Mutating a minibinder against adenylate kinase

The binder covers a surface of Burkholderia pseudomallei adenylate kinase where helices and loops bring hydrophobic side chains together with charged ones. It is a 63-residue minibinder that meets this surface mainly through its first helix, fourth helix and C-terminal tail. Every complex here is a computed model, and every binding outcome is a prediction rather than a measurement.

Target sequence: MRLILLGAPGAGKGTQANFIKEKFGIPQISTGDMLRAAVKAGTPLGVEAKTYMDEGKLVPDSLIIGLVKERLKEADCANGYLFDGFPRTIAQADAMKEAGVAIDYVLEIDVPFSEIIERMSGRRTHPASGRTYHVKFNPPKVEGKDDVTGEPLVQRDDDKEETVKKRLDVYEAQTKPLITYYGDWARRGAENGLKAPAYRKISGLGAVEEIRARVFDALK

Starting binder: QKLTKKEKYYKIFKRQSDKVLEKTGVDFSKFSEEEWLKMSDEEIEKYFFKKMTEDELLSLYIN

In silico complex, binder last:
């Protein structure tokens, strides 16, 4: 199972990614972790990447694809892999295709933006423990207080409605071109000797178990 | 040429303001270098570094 996962912040991607990893025995590919490991090991790609990082520059796409190709050869990728947050650009998607990185599915978890705004803007967090609540859907026993410690809950700045709207605007601007890219490829069929990934869109509304069932039905 | 830590993070946060917004809720595209240099280490830690894992911070070097 070789998968790209798409979804807005607050759509529930992280939870579903954990179910997918467990079901198929595949790793999630973390580009930050690959970069850290390569730099620490002092591989040729890691040494080159470190020069960009020390100068406050982006690591070139060709370097990142090289690291991805090395990572996918590891034994834990024998059953496939999951990408979340990469590719983020058409150039990166093209570079993956050109490098022969095979993908079976692109899975979009779709939640209306109004629902995401409600989910995130109603979230309350206990900073010390990381426990989360929702003023409507999972309220604490005492308003504004953590159930375990009695300590005050906070609304994170990134959960404020105006901030959530900005985050959704960024997501839409970056991800909509990728949706088009992979949707069009699925319609055109095989290119560069690669099968086109199947494009799957599912609703992220409902109980976690219901969403999981939709995910697994889409990936069969 | 090596940059100071604060200079390096200004450059990368500015360049990756959409990821910074996603992870922290702060719209760094609206920061001037002068405003950044005036921030205390405690404020920078609170508003940025404590809101990202090490892997998320390193991912800022990837477009």
């Amino acid at each position: 199972m070789r998968l790209i996962l798409l979804g807005a912040p607050g759509a529930g991607k992280g939870t579903q990614a954990n179910f997918i990893k467990e079901k198929f025995g595949i790793p999630q590919i973390s580009t930050g972790d690959m970069l850290r490991a390569a730099v620490k090991a002092g591989t040729p790609l890691g040494v080159e990447a470190k020069t960009y990082m020390d100068e406050g520059k982006l690591v070139p796409d060709s370097l990142i694809i090289g690291l991805v190709k090395e990572r996918l050869k590891e034994a834990d990728c024998a059953n496939g892999y999951l990408f979340d947050g990469f590719p983020r650009t058409i150039a990166q998607a093209d570079a993956m295709k050109e490098a022969g990185v095979a993908i079976d599915y692109v899975l979009e978890i779709d939640v209306p933006f109004s629902e995401i705004i409600e989910r995130m803007s109603g979230r309350r967090t206990h900073p010390a423990s990381g426990r989360t609540y929702h003023v409507k859907f999972n309220p604490p026993k005492v308003e504004g207080k953590d159930d375990v410690t009695g300590e005050p809950l906070v609304q994170r700045d990134d959960d404020k409605e105006e901030t959530v709207k900005k985050r959704l605007d960024v997501y839409e601007a970056q991800t909509k071109p990728l949706i088009t890219y992979y949707g069009d490829w699925a319609r055109r069929g095989a290119e560069n000797g690669l099968k086109a990934p199947a494009y799957r869109k599912i609703s992220g509304l409902g109980a976690v178990e219901e969403i999981r069932a939709r995910v697994f039905d889409a990936l069969k | 040429q090596k940059l100071t830590k604060k200079e390096k993070y200004y450059k990368i946060f500015k360049r990756q303001s959409d990821k910074v917004l996603e992870k922290t809720g702060v719209d760094f595209s609206k920061f001037s270098e002068e405003e950044w240099l005036k921030m205390s280490d405690e404020e920078i830690e609170k508003y940025f570094f404590k809101k990202m894992t090490e892997d998320e911070l390193l991912s800022l070097y990837i477009n």

Each round mutates the baseline, meaning the best binder so far, and is compared with it.

1. Q: In the binder's fourth helix, Glu54 rests against target Arg36, and Ser59 grazes target Thr31 and Gly32. Is the E54S, S59F variant predicted to bind more tightly than the baseline? A: No; predicted binding is far weaker, and both mutations are dropped. The model finds no reliable placement for the binder, so contacts cannot explain the loss or assign it to either mutation.

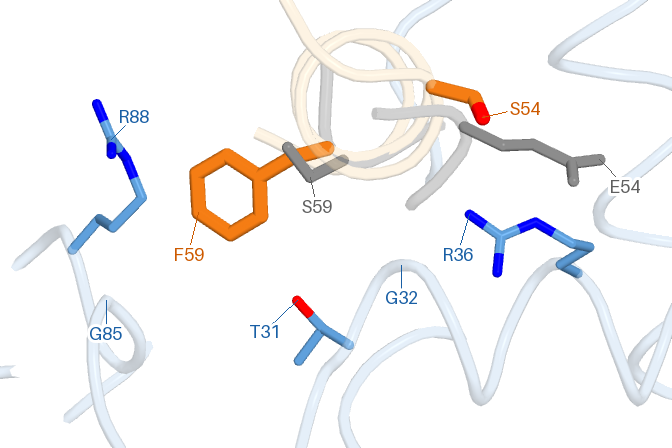
S59F and E54S near target Thr31, Gly32 and Arg36, with old side chains gray, new ones orange and target residues blue. These views use one predicted model apiece and draw its polar contacts as dashes; a bond that most other predictions lack is treated as absent in the text.

2. Q: Binder Lys8, in the first helix, brushes target Met53, Asp54 and Gly56. Binder Tyr61, in the fourth, contacts target Met53 and shares a backbone hydrogen bond with target Val59. Sort K8R with Y61F: stronger binder, weaker binder, or no change? A: Stronger binder, by prediction, and it becomes the baseline. Arg8 settles against target Asp54 and Gly56, while Phe61 preserves the tyrosine's contacts. The longer arginine may fit better, or the ring may benefit from shedding its hydroxyl.

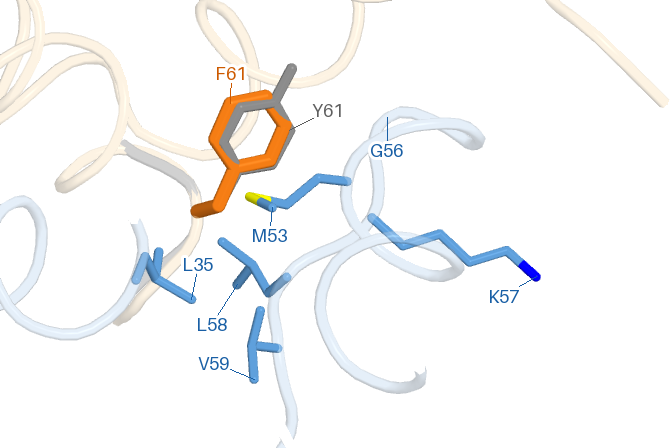
Y61F beside target Leu35, Met53 and Val59.

3. Q: In the binder's first helix, Ile12 lies against target Gly56 and Lys57, and the backbone of Glu22 hydrogen-bonds to target Arg167. True or false: I12L with E22L changes predicted binding very little. A: False; it deteriorates, and the baseline stays. Leu22 keeps the bond and adds packing against target Pro9 and Arg167, but Leu12 only skims target Leu58. Two binder contacts with target Glu55 also vanish, suggesting that the altered branching at position 12 loosens this end of the helix.

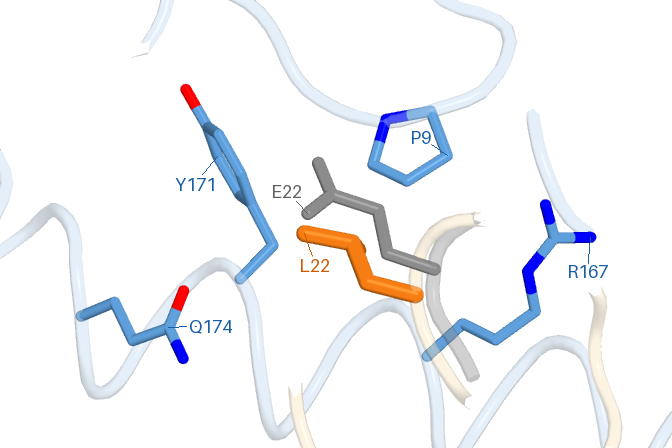
E22L near target Pro9, Arg167 and Tyr171.

4. Q: Binder Glu22 bonds through its backbone to target Arg167. In the fourth helix, binder Leu58 contacts target Gly32, Leu35 and Arg36, while binder Ser59 hardly reaches the target. True or false: E22L, L58Y and S59D together would favor binding. A: True, in the model, and all three carry forward. Tyr58 extends to target Val39 and Met53, Asp59 hydrogen-bonds to target Thr31 and forms a salt bridge with target Arg88, and Leu22 packs against target Arg167 and Val170. Broader packing and charge pairing may both contribute.

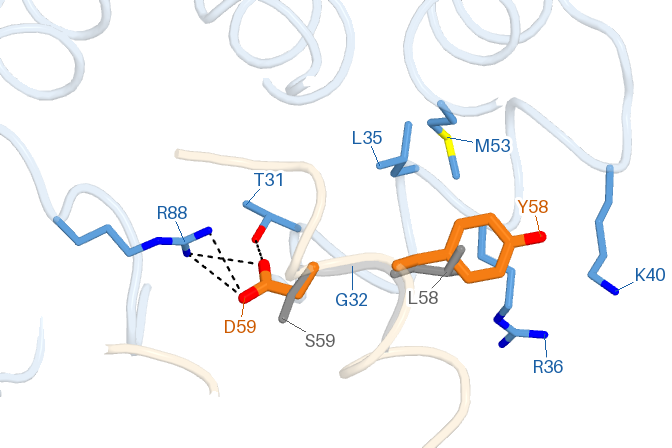
L58Y and S59D among target Thr31, Arg36, Met53 and Arg88.

5. Q: Binder Gly25, in a loop, grazes target Asp158 and Thr163, and binder Leu60, in the fourth helix, grazes target Leu58. The tail's Ile62 nestles among target Thr31, Leu35, Ile64 and Arg88. Do G25R, L60I and I62Y tighten predicted binding? A: No; it is far weaker, and the baseline stands. No dependable pose emerges. Tyrosine may be too bulky for the isoleucine's niche, or the loop may need glycine's flexibility, but both ideas are conjecture.

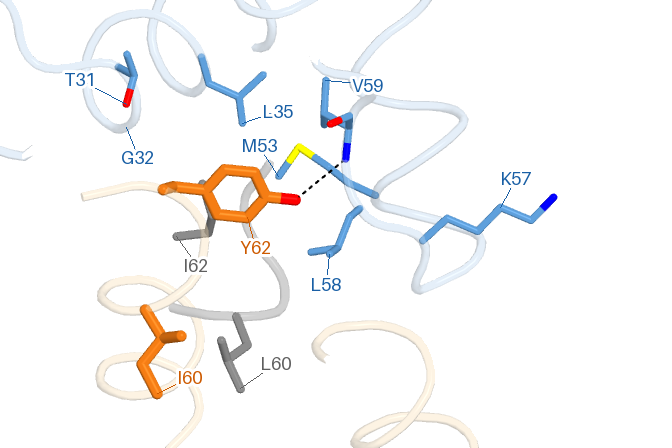
I62Y and L60I near target Thr31, Leu35 and Leu58, with the old binder laid onto the new pose.

6. Q: Binder Arg15, in the first helix, lightly touches target Gly56 and Lys57, and binder Lys30, in a loop, sits near the like charge of target Lys166. Does R15Y with K30Y make a stronger binder, a weaker binder, or no change? A: No appreciable change is predicted, so neither is kept. Tyr15 packs against target Leu58, and Tyr30 has no lasting target contact. Removing the lysine brings no evident reward, perhaps because water already screens the repulsion.

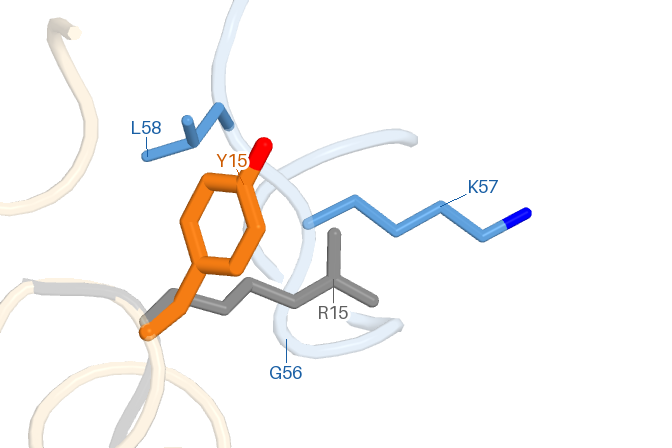
R15Y beside target Gly56, Lys57 and Leu58.

7. Q: Binder Gln16, in the first helix, touches target Leu58. In the fourth, binder Asp55 contacts target Gly32 and Asp33 and pairs with target Arg36, while binder Tyr58 spans target Gly32, Leu35, Arg36, Val39 and Met53. True or false: Q16Y, D55Y and Y58T change binding very little. A: False; predicted binding deteriorates sharply, and the set is discarded. Tyr16 holds its contact, but Tyr55 loses the salt bridge and Thr58 reaches only target Leu35 and Arg36. The lost charge pair and reduced packing probably add up.

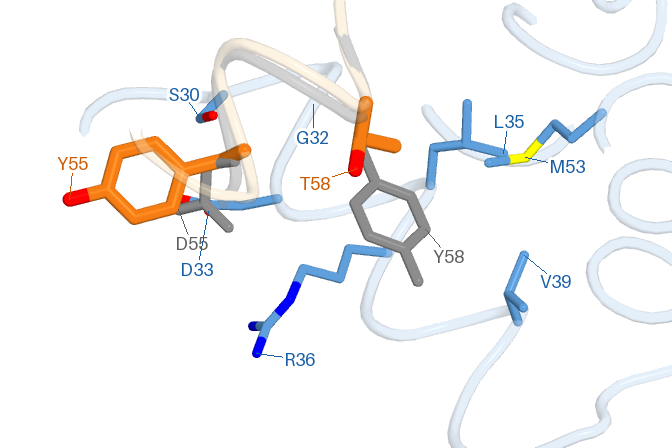
Y58T and D55Y near target Asp33, Leu35 and Arg36.

8. Q: In the binder's first helix, Ile12 now rests on target Leu58 and Asp18 on target Val170, while the loop's Lys30 lies near target Lys166. True or false: I12D, D18K and K30W would favor binding. A: False; they strongly disfavor it in the model and are dropped. Lys18 retains its contact and Trp30 meets target Asp157 and Thr163, but Asp12 merely brushes target Gly56. Replacing a hydrophobic contact with a charged group is a likely cost.

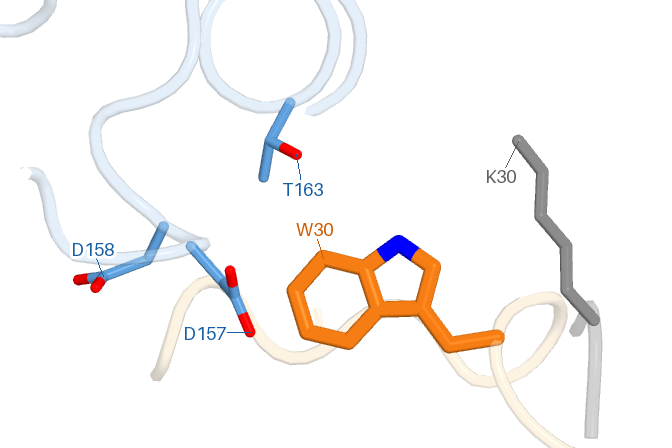
K30W near target Asp157, Asp158 and Thr163, with the old binder laid onto the new pose.

9. Q: Neither binder Lys23, in the first helix, nor binder Phe31, in a loop, touches the target consistently. Is the K23L, F31Y variant expected to bind more tightly? A: Yes, slightly, and it becomes the baseline. Neither new residue makes a steady contact, although binder Arg15 now leans on target Leu58. The contacts offer no direct explanation for this small gain.

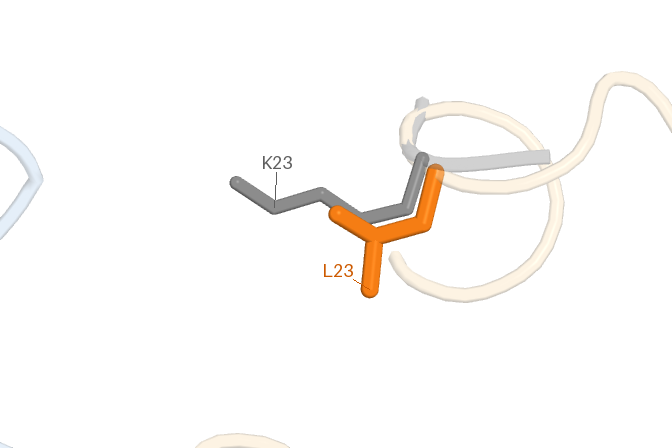
K23L, with no target residue close enough to be drawn.

10. Q: Binder Lys50, in the third helix, has no regular target partner, whereas binder Asp59 bonds to target Thr31 and Arg88. Sort K50S with D59S as stronger, weaker or unchanged. A: Predicted binding is about unchanged, and the baseline stays. Ser50 finds no partner, and Ser59 only grazes target Gly32. Binder Gln16 gains a hydrogen bond to target Arg88, which may offset the missing salt bridge.

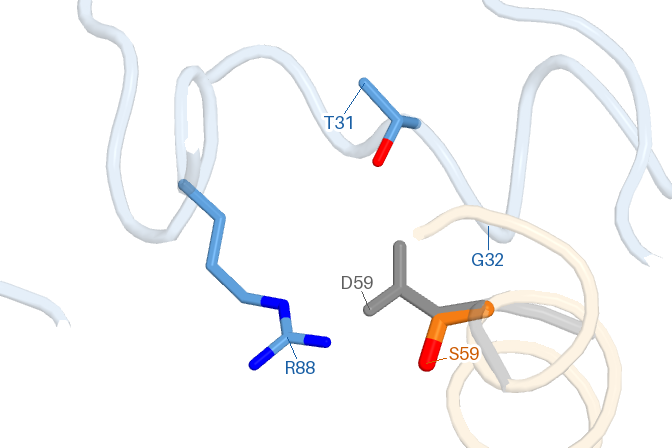
D59S beside target Thr31, Gly32 and Arg88.

11. Q: Binder Leu22 lies against target Arg167 and Val170, and binder Asp59 engages target Thr31 and Arg88. True or false: reverting both, with L22E and D59S, changes predicted binding very little. A: True, and the baseline is retained. Glu22 touches target Pro9 and forms a salt bridge with target Arg167, while Ser59 gives up the aspartate's bonds. One charge pair may replace another, and the result hints that binder Tyr58 mattered most in round 4.

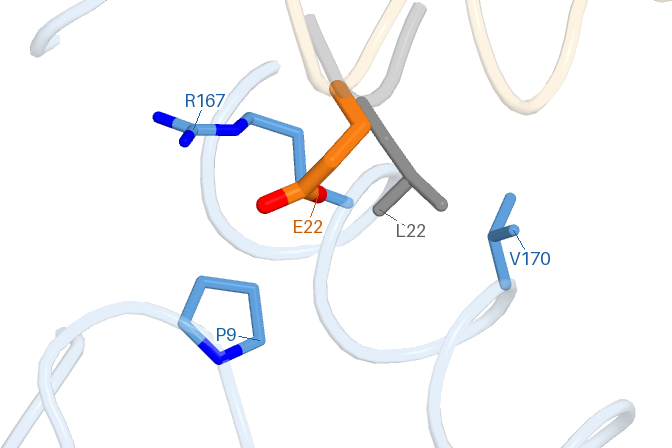
L22E near target Pro9, Arg167 and Val170.

12. Q: Binder Tyr58 covers the patch around target Leu35 and Val39, binder Asp59 pairs with target Arg88, and binder Phe61 contacts target Met53. True or false: Y58F, D59Y and F61Y would favor binding. A: False; computed binding is essentially unaffected, and none is adopted. Phe58 and Tyr61 reproduce their predecessors' contacts, suggesting that the hydroxyls matter little. Tyr59 trades the aspartate's bonds for packing and a hydrogen bond to the backbone of target Gly85.

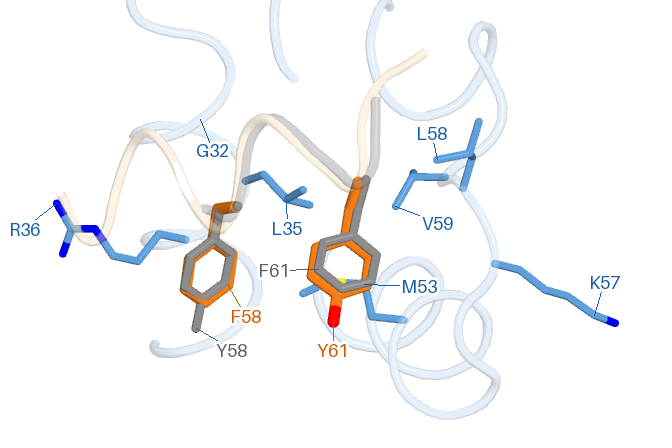
Y58F and F61Y among target Leu35, Arg36, Met53 and Val59.

13. Q: Binder Arg8 touches target Asp54, and binder Tyr58 stretches from target Gly32 to Met53. Does the R8V, Y58E variant bind more tightly? A: No, predicted binding is essentially unchanged, and the baseline remains. Val8 makes only glancing contacts, and Glu58 packs against just target Gly32 and Arg36. The contacts do not explain why so much lost packing is tolerated, though glutamate may suit the nearby positive charge.

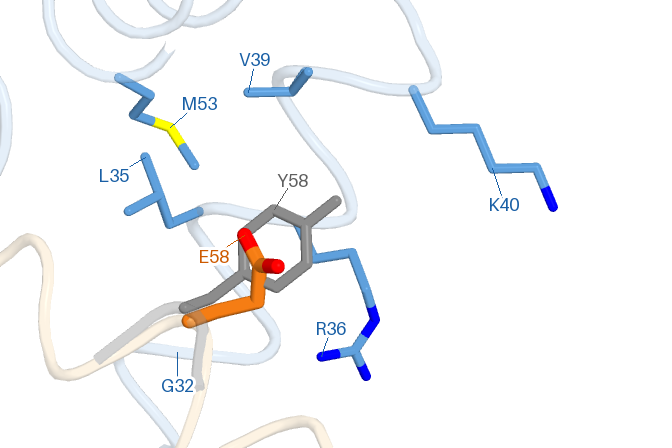
Y58E near target Gly32, Arg36 and Lys40.

14. Q: Binder Arg8 contacts target Asp54, and binder Ile62 fits among target Thr31, Leu35, Ile64, Phe86 and Arg88. Which bin suits R8H with I62V: stronger, weaker, or no change? A: Weaker, by prediction, so the pair is dropped. His8 hydrogen-bonds to the backbone of target Met53, while Val62 retains only target Ile64 and Arg88. Since position 8 tolerates a substitution in round 13, the likelier cause is that valine, one carbon smaller, underfills the pocket.

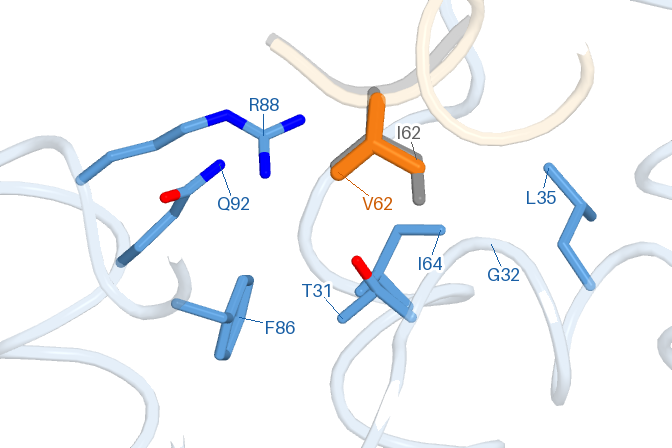
I62V among target Thr31, Leu35, Ile64 and Phe86.

15. Q: Binder Tyr58 covers its patch beside target Arg36. The binder's last residue, Asn63, touches target Leu58 and bonds through its backbone to target Arg88 and Gln92. True or false: Y58D with N63I changes binding very little. A: False; modeled binding deteriorates, and neither is kept. Asp58 gains a salt bridge to target Arg36 but leaves target Leu35, Val39 and Met53, and Ile63 loses the bond to target Gln92. Aspartate's shorter reach than glutamate, or the lost tail bond, may account for the decline.

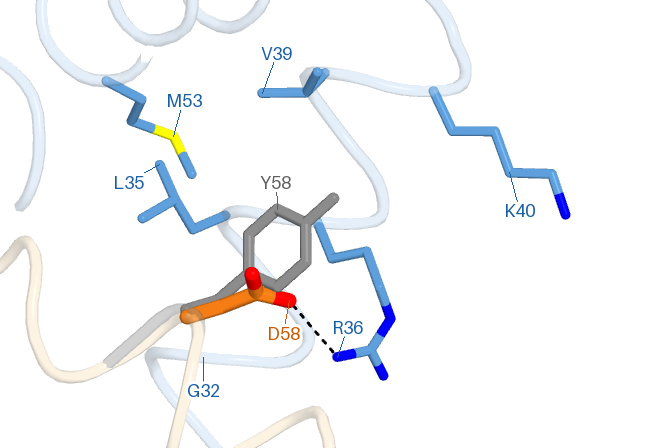
Y58D near target Leu35, Arg36, Val39 and Met53.

16. Q: Binder Lys2, in the opening loop, has no stable target contact, and binder Ile12 rests on target Leu58. True or false: K2N with I12K would favor binding. A: False; the pair is predicted to disfavor it greatly, and the baseline holds. Asn2 remains unengaged, Lys12 scarcely reaches target Gly56, and nearby binder contacts with target Asp54 and Glu55 disappear. Together with round 8, this suggests that position 12 suits neither charge.

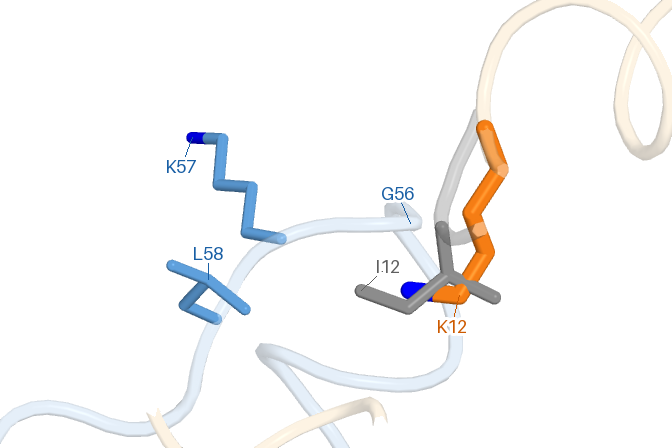
I12K beside target Gly56, Lys57 and Leu58.

17. Q: Binder Tyr58 reaches target Leu35, Val39 and Met53, and binder Asp59 bonds to target Thr31 and Arg88. Does restoring the starting residues, with Y58L and D59S, tighten binding? A: No; predicted binding is weaker, and the baseline stays. Leu58 contacts only target Gly32 and Arg36, and Ser59 loses the bonds. Because D59S is tolerated in rounds 10 and 11, suspicion falls on leucine, which offers neither a ring's reach nor glutamate's charge.

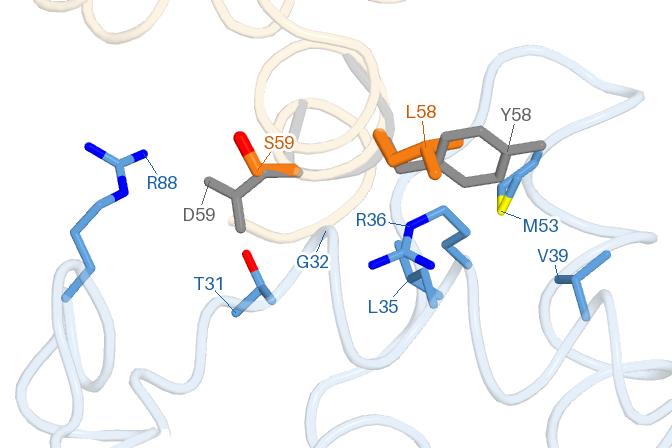
Y58L and D59S near target Thr31, Arg36, Met53 and Arg88.

18. Q: Binder Leu3, in the opening loop, touches target Glu55, and binder Ile62 occupies the pocket lined by target Leu35, Ile64 and Phe86. Sort L3F with I62Y: stronger binder, weaker binder, or no change? A: A far weaker binder is predicted, and it is set aside. Phe3 keeps its contact. Tyr62 adds hydrogen bonds to target Asp61 and Gln92 but loses target Leu35, while binder Ile12 and Arg15 slip off target Leu58. The larger ring may shift the binder at a cost that the new bonds cannot repay.

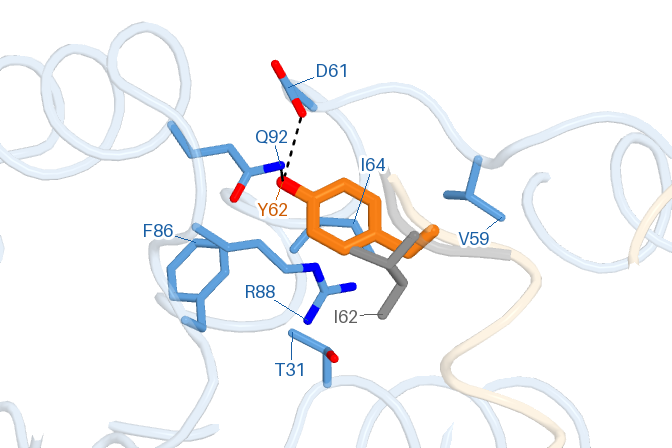
I62Y among target Asp61, Ile64, Phe86 and Gln92.

19. Q: Binder Asp55 pairs with target Arg36 but lies near the like charge of target Asp33, and binder Asn63 contacts target Leu58, Arg88 and Gln92. True or false: D55N with N63Y changes predicted binding very little. A: True, so the baseline stands. Asn55 hydrogen-bonds to target Arg36, and Tyr63 keeps both backbone bonds while also touching target Thr89. Relief of repulsion may balance the lost salt bridge.

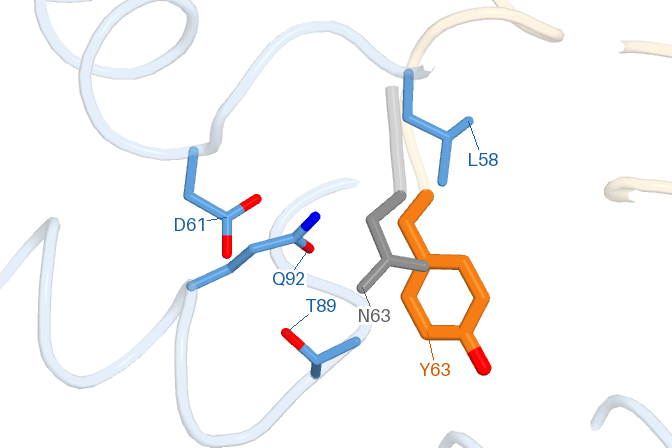
N63Y near target Leu58, Thr89 and Gln92.

The best design is the baseline from round 9. It carries K8R, E22L, K23L, F31Y, L58Y, S59D and Y61F, and is predicted to bind far better than the start, with a confidently modeled interface.

Final binder: QKLTKKERYYKIFKRQSDKVLLLTGVDFSKYSEEEWLKMSDEEIEKYFFKKMTEDELYDLFIN

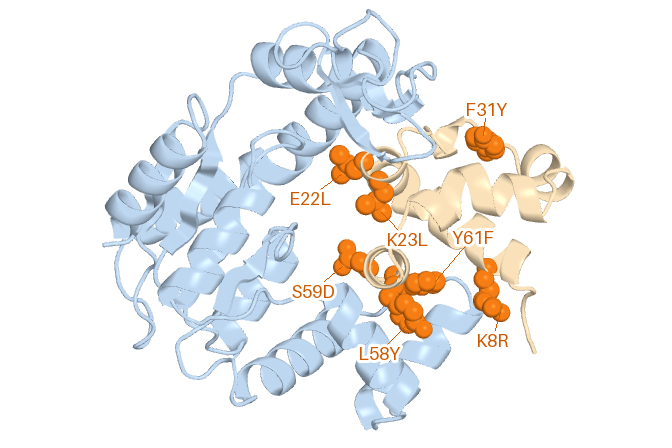
The whole final complex, with the target pale blue, the binder pale orange and side chains that differ from the start as orange spheres.

The predictions favor isoleucine at two binder positions: 62, in the pocket formed by target Thr31, Leu35, Ile64, Phe86 and Arg88, and 12, against target Leu58. Every variant that replaces either fares worse, although each also carries other mutations. At binder position 58 they favor tyrosine or phenylalanine, which reach across target Leu35, Val39 and Met53, with glutamate tolerated in one combination. Either ring also serves at binder position 61, against target Met53.

Around this core, the favored design faces target Arg36 and Lys40 with binder Glu54 and Asp55, though asparagine appears acceptable at 55. Its tail bonds to target Arg88 and Gln92 through the backbone, with asparagine or tyrosine at position 63. Binder positions 8, 22 and 59 accept more varied chemistry. The predictions argue against charge or leucine at binder position 12, valine or tyrosine at 62, and threonine, aspartate or leucine at 58. Above all, they favor preserving the close fit of the two isoleucines over adding hydrogen bonds at its expense.